Client: The target is damage-inducible protein DinB: MSELLTPETLLAHWQGHRRLTRRVIEAFPDDQLFSFSIGGMRPFGRLGWEMAGTVANTLHALEHDDWTGKGVDAGERTNTKAALLDVWDAGTARLNAEFPSYSAQYLATEQDMAWGRGSPMRFLLYQIDNEVHHRGQGYVYLRALGIEPPPFYVR

The starting minibinder is: MSLLDILNSFSSLADALAYIEELMDPDDPSQSEFFQILRFLRDNDPDGASSSSSDGSDEDSQERIRELRERVFRYMSQ

Predicted structure:
Amino acid sequence: MSELLTPETLLAHWQGHRRLTRRVIEAFPDDQLFSFSIGGMRPFGRLGWEMAGTVANTLHALEHDDWTGKGVDAGERTNTKAALLDVWDAGTARLNAEFPSYSAQYLATEQDMAWGRGSPMRFLLYQIDNEVHHRGQGYVYLRALGIEPPPFYVR
Amino acid sequence: MSLLDILNSFSSLADALAYIEELMDPDDPSQSEFFQILRFLRDNDPDGASSSSSDGSDEDSQERIRELRERVFRYMSQ
Repeated sequence: MSELLTPETLLAHWQGHRRLTRRVIEAFPDDQLFSFSIGGMRPFGRLGWEMAGTVANTLHALEHDDWTGKGVDAGERTNTKAALLDVWDAGTARLNAEFPSYSAQYLATEQDMAWGRGSPMRFLLYQIDNEVHHRGQGYVYLRALGIEPPPFYVR
Repeated sequence: MSLLDILNSFSSLADALAYIEELMDPDDPSQSEFFQILRFLRDNDPDGASSSSSDGSDEDSQERIRELRERVFRYMSQ
């Protein structure tokens, strides 16, 4: 019996969303990506760093089987579009290279995680949900700047 | 040393909670730090899923923990 959601399908889904988020990052003017926001919320560039960091943290958790919420040192950050996209693209390559080695059985195994009982698969779905949520903020930000966002259905 | 190790090293829960409060005000904690804070708050909640009782002596800690959890979730959503 085949799995309802395979690791390959999950990876493709995540990478599709990451392609769209990448286009939203590109659509911001360079001088507003890290400075413009609405309502005291974070600028989209800072949300971009969080989402880019999620890939490294997820691969670290998978490699070490450690879901306690520990992350990795992200190192120095330069708040420019070019630097963010470089890290974003490195994350794309790492996911393609490293994620396929993890089995559906492992990803589905319930464990005690930092946020409660769950599975690595549910954590990955949370990360995708978080990206979609903040990308919606990015759409609102772009509209406020007079910029038409990328079509949401093209991924 | 992880943030969770630092938090667990405080001799009093009140000091650990104060450390979290200060960390959240001037800095922009990473998502990893938010998860470690959430883990610490869960493990030290006397009335959480893993706690056995609620008596009056822990009401101030419960209130601070609940307030900090709300701040973490609000920060993560923005």

Consultant: All structures and outcomes here are computed predictions, untested by experiment.

Client: What does D28L+L38I+M76L do to the binder?

Consultant: D28 sits in a loop, L38 in helix 3 and M76 in helix 4, with unknown contacts because the starting design has no reliable placement on DinB. Predicted affinity is about unchanged. The variant also lacks a convincing position, so the start remains the baseline, the design to beat.

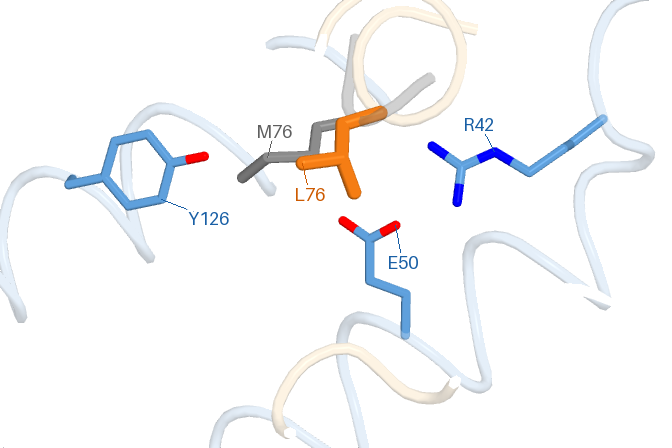
M76L near target R42, E50 and Y126, with the old side chain gray, the new one orange and target residues blue. These views use one predicted model apiece and draw its polar contacts as dashes; the description keeps to bonds found in a majority of the models.

Client: What about R39W, in helix 3?

Consultant: An arginine with no assignable partner becomes a large aromatic. The predicted effect is neutral. Where the binder sits is still uncertain, and the swap is dropped.

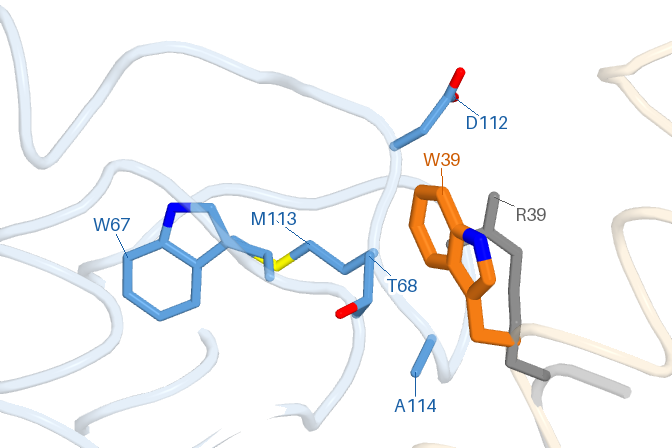
R39W near target W67, T68, D112, M113 and A114.

Client: And D28A+S32A+F35L?

Consultant: These shrink loop residue D28 and helix 3 residues S32 and F35, whose partners are likewise unknown. The variant is predicted to bind more weakly. Without a trustworthy complex on either side, contacts cannot say why.

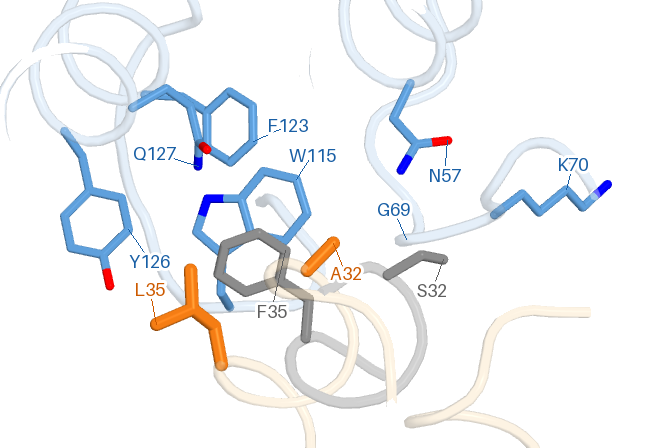
F35L and S32A near target N57, G69, W115, F123 and Y126.

Client: How does P29V+A49P fare?

Consultant: One loop position loses a proline and another gains one, neither with known contacts. Predicted affinity increases, making this the baseline. The binder now has a defined position, though neither new residue consistently touches DinB. Proline restricts the backbone, so altered loop shape may be responsible, but the two swaps cannot be separated.

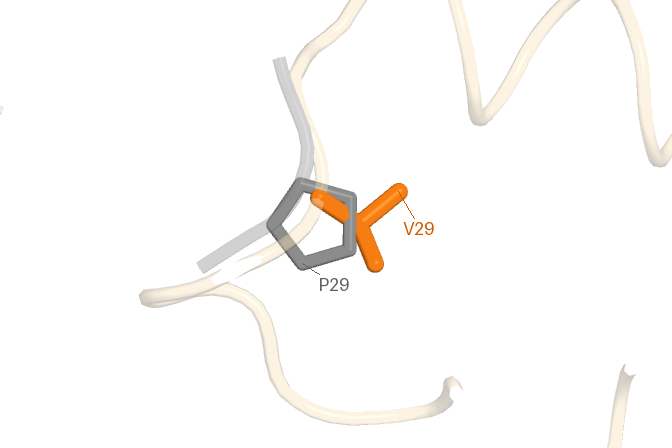
P29V, with no target residue close enough to draw.

Client: What happens with Q31M+R42K+S77V?

Consultant: In binder helix 3, Q31 rests against target E50 and hydrogen-bonds to Q127, while R42 forms a salt bridge with target D112 and lies against W115 and G116. In helix 4, the S77 backbone bonds to target H133. The predicted effect is strongly negative, and the placement becomes unreliable again. Methionine cannot replace glutamine's amide hydrogen bonds, and lysine has fewer donors than arginine; either could contribute.

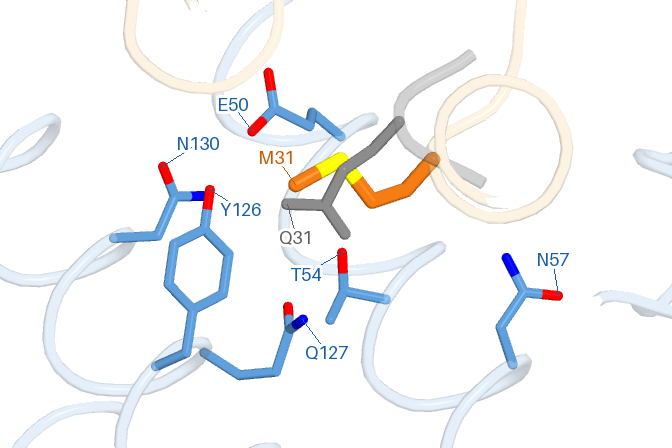
Q31M near target E50, T54, N57 and Q127.

Client: And L4P+F35H?

Consultant: L4, in helix 1, only grazes target T68, while binder F35 nestles against target W115, F123 and Y126. Predicted affinity decreases sharply, with no dependable docking. Histidine is probably too polar for that aromatic patch, and proline may also disturb helix 1.

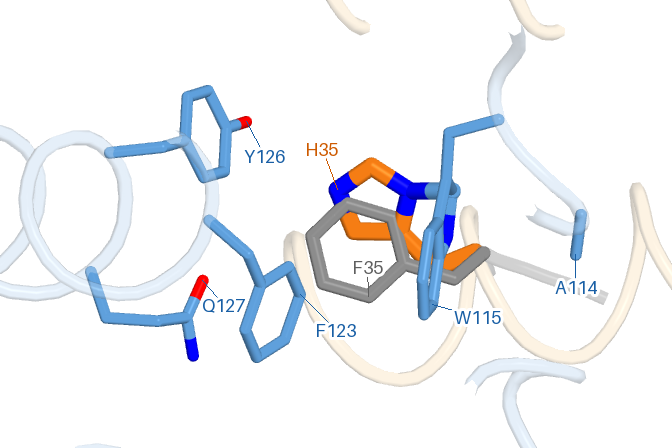
F35H near target W115, F123 and Y126.

Client: What does Y75D do alone?

Consultant: Y75, in helix 4, just brushes target R42. Predicted affinity stays about level, and the baseline stands. Aspartate brushes the same arginine without forming a salt bridge, although binder D28 gains one with target R46. A nearby opposite charge apparently isn't enough.

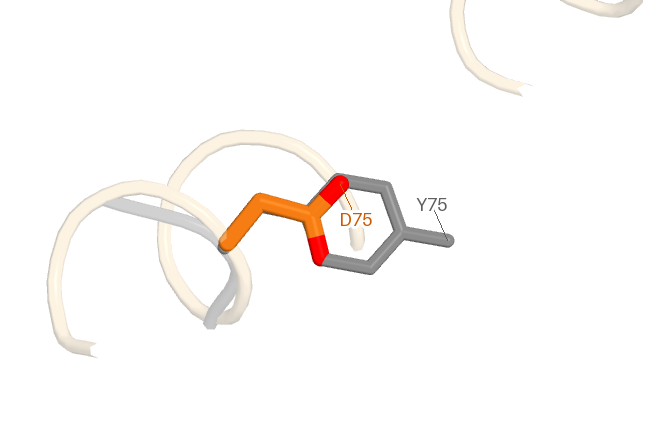
Y75D, with no target residue within drawing range.

Client: What about F34Q?

Consultant: F34, in helix 3, has no lasting contact with DinB. This variant is predicted to bind more tightly and becomes the baseline. Q34 hydrogen-bonds to target E50, probably because an amide offers the carboxylate a donor that phenylalanine lacks. Elsewhere, binder D28 pairs with target R46, and binder Y75 settles against target R42 with a backbone hydrogen bond. The D28 bridge also appears with Y75D, without benefit, so it is a less likely explanation.

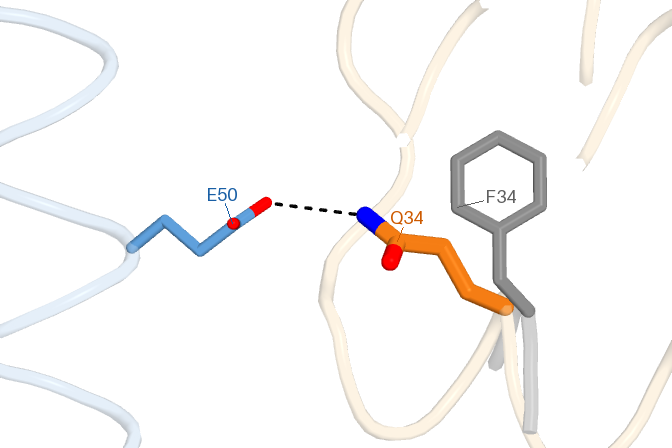
F34Q beside target E50.

Client: How about F35L+Q78W?

Consultant: F35 occupies the aromatic patch. Q78, the binder's final residue, touches target M41, and its backbone bonds to target Q137 and the backbone of target R42. The predicted effect is negative. W78 keeps those contacts and adds target G39 and G40, but L35 loses target Y126, and binder S32 loses its bond to target G71. The added packing seems not to offset such losses.

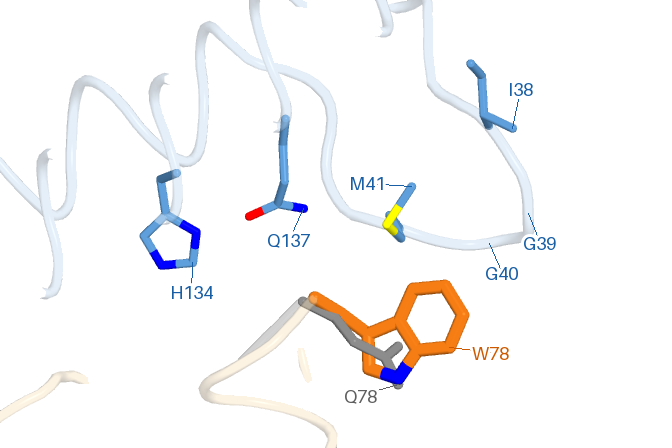
Q78W near target G39, G40, M41 and Q137.

Client: What comes of Y75E+M76D+S77T?

Consultant: These helix 4 residues use their backbones to hydrogen-bond to target R42, H134 and H133, respectively, and Y75 also leans on that arginine. The variant is predicted to bind far more weakly and can no longer be placed with confidence. Since Y75D alone is tolerated, I suspect the charge replacing hydrophobic M76, or the combined strain on the helix end.

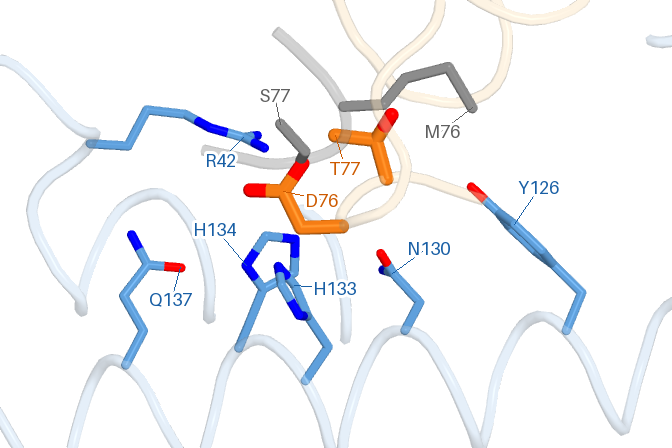
M76D and S77T, laid onto the baseline's pose, near target R42, Y126, H133 and H134.

Client: And S12T+P26A+R39W?

Consultant: Loop residues S12 and P26 make no regular contact, and R39 rests on target A114. Predicted affinity increases, so all three swaps join the baseline. T12 and A26 remain uninvolved, while W39 spreads across target W67, T68, D112, M113 and A114. Binder S30 and Q31 gain hydrogen bonds to target D73 and N57, respectively. The broad ring plausibly helps, but R39W alone is neutral in the starting design, so it may need an already seated binder, or the loop swaps may matter.

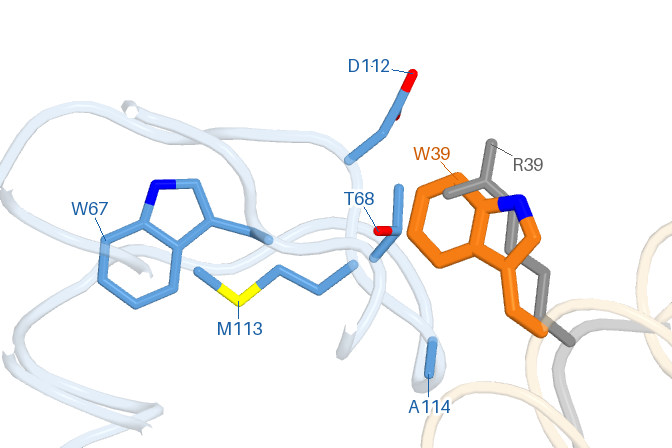
R39W beside target W67, T68, D112, M113 and A114.

Client: What about S32N+Q36E, both in helix 3?

Consultant: S32 hydrogen-bonds to the backbone of target G69 and G71, and Q36 lies against target G69 and K70. The predicted effect is large and negative. N32 keeps the G69 bond but trades the G71 bond for one to target N57, which binder Q31 loses. E36 leaves K70 despite their opposite charges, and binder S30 releases target D73. Asparagine may be too bulky beside this target loop, displacing its neighbours.

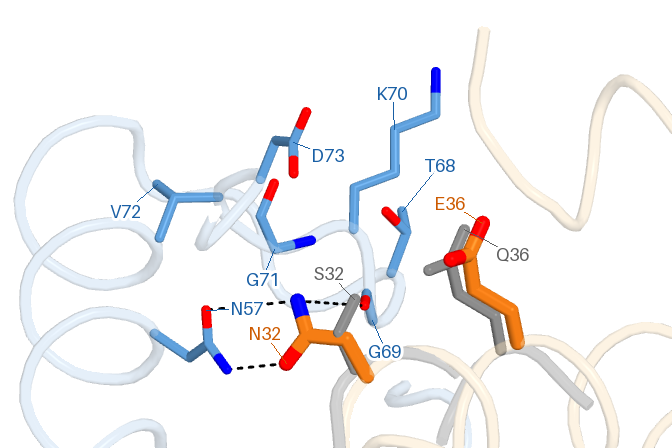
S32N and Q36E near target N57, G69, K70, G71 and D73.

Client: How does W39Y+S77Y compare?

Consultant: W39 spans target W67, T68 and D112 through A114, and the S77 backbone bonds to target H133. Predicted affinity decreases greatly. Y39 reaches only A114. Y77 keeps its bond, but binder Q78 loses its backbone pairing with target R42. Both the reduced coverage at 39 and a shifted binder tail may contribute.

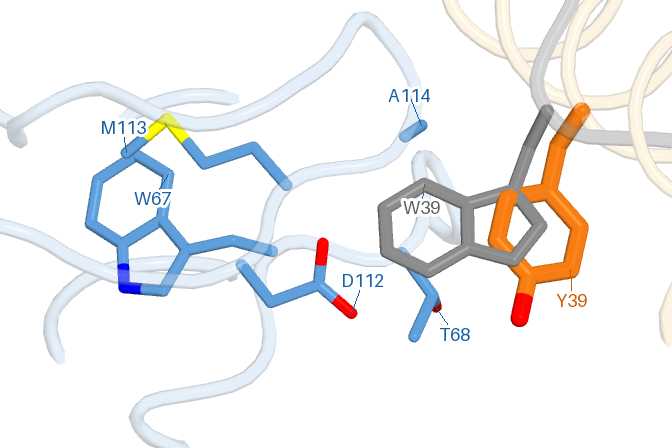
W39Y near target W67, T68, D112, M113 and A114.

Client: And L4Y+R42L+Q78W?

Consultant: L4 touches target T68 and K70, binder R42 bonds to the backbone of target M113, and Q78 holds target M41, R42 and Q137. This variant is predicted to bind much more weakly, and its position is unresolved. Leucine's side chain cannot donate arginine's hydrogen bond, which is one possible cause.

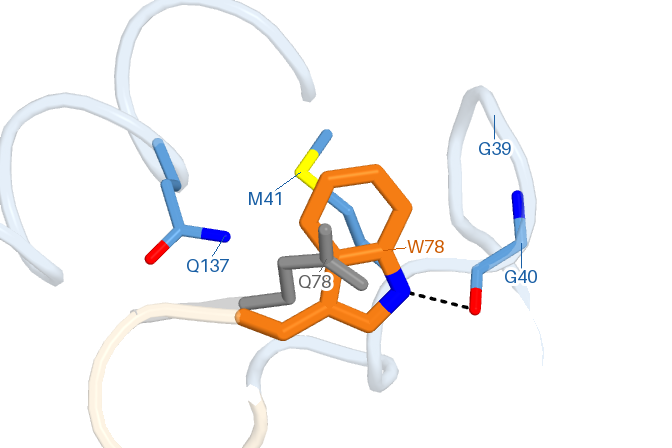
Q78W beside target G39, G40, M41 and Q137.

Client: What of S30K+E33Y+R42L?

Consultant: Loop residue S30 bonds to target D73, E33 in helix 3 puts a like charge near that aspartate, and binder R42 bonds to target M113. The predicted effect is strongly negative. K30 and L42 scarcely reach the old partners, Y33 finds no stable one, and binder S32 loses both bonds to the target loop. Lost hydrogen bonds seem to outweigh any relief of repulsion.

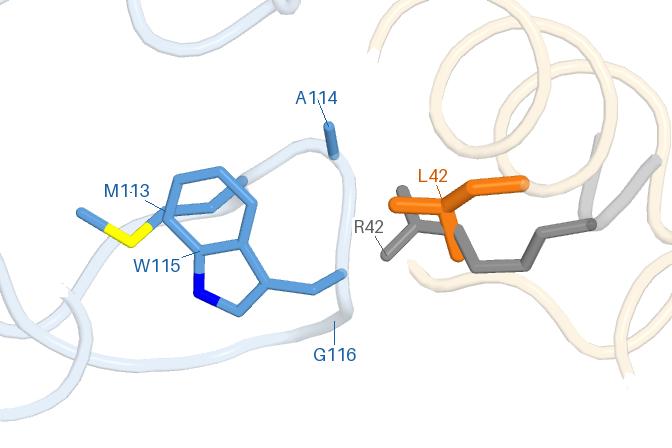
Binder R42L near target M113, A114, W115 and G116.

Client: What does S2D+F35L+Q78L give?

Consultant: S2, near the binder's N-terminus, touches target K70. F35 contacts target G69 and the aromatic patch, and Q78 lies on target M41. Predicted affinity hardly moves, so the baseline stays. D2 adds a bond to the backbone of target G71, while L35 again loses target Y126, so gains and losses may cancel. L78 preserves the tail's hydrogen bonds, which come from its backbone.

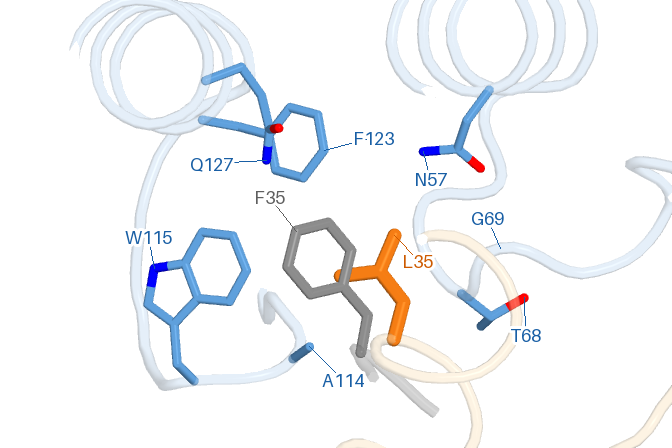
F35L near target G69, W115 and F123.

Client: And F73W+Q78W?

Consultant: F73, in helix 4, has no persistent partner, and Q78 meets target M41, R42 and Q137. Predicted affinity decreases. Both tryptophans leave that pattern intact, but binder S30 loses target D73 and binder L38 loses target W115. The local contacts don't explain the result; the added bulk may act indirectly.

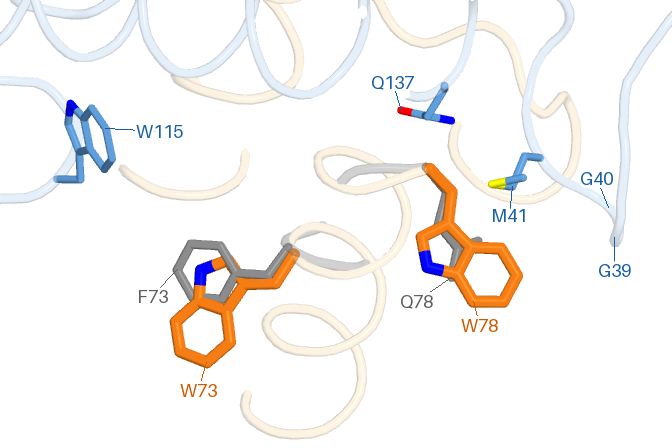
Q78W and F73W with target G39, G40, M41, W115 and Q137.

Client: What about L23V+S30T+W39R?

Consultant: L23, in helix 2, makes no sustained contact, S30 bonds to target D73, and W39 covers the target surface from W67 across to A114. The predicted effect is positive, and all three swaps are kept. V23 stays out of contact, while T30 keeps the D73 bond and adds packing, plausibly through its methyl group. R39 now forms a salt bridge with target D112, bonds to the M113 backbone and touches A114. Binder Q31 and S32 gain backbone bonds to target D73, as S32 gives up its bonds to the glycines. This polar network may more than repay the lost ring, though no swap is isolated.

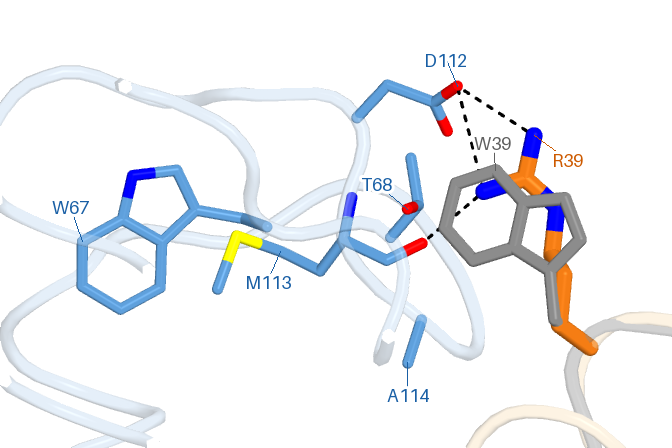
W39R near target W67, T68, D112, M113 and A114.

Client: Which design is best overall?

Consultant: That variant, which is predicted to bind far more tightly than the start, with a confidently modelled interface. It carries S12T+L23V+P26A+P29V+S30T+F34Q+A49P, with position 39 back to arginine.

Its sequence is: MSLLDILNSFSTLADALAYIEEVMDADDVTQSEQFQILRFLRDNDPDGPSSSSSDGSDEDSQERIRELRERVFRYMSQ

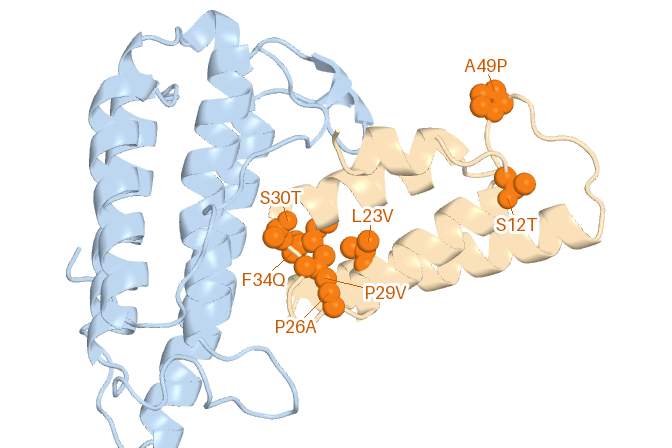
The final complex, with the target pale blue, the binder pale orange and side chains that differ from the start as orange spheres.

Client: So what does DinB want from a binder?

Consultant: The predictions favor an interface carried by helix 3, the loop before it and the C-terminus. At its centre, binder 35 should be hydrophobic, preferably phenylalanine, against target W115, F123 and Y126. Around it they favor hydrogen bonding: glutamine at 34 for target E50, glutamine at 31 for target N57 and Q127, and small hydroxyl residues at 30 and 32 for target D73. Arginines at binder 39 and 42 suit the target stretch from D112 to G116, with tryptophan an alternative at 39. Binder residues 75 to 78 hydrogen-bond through their backbones to target R42, H133, H134 and Q137, with binder M76 against target Y126. Loop changes away from the interface also seem worth exploring.

The predictions discourage histidine at 35, replacing binder R42, enlarging S32, crowding the tail with acids and putting tryptophan at 78. Those warnings all come from combined swaps, so they are less certain than the predicted benefit of F34Q, which is seen on its own.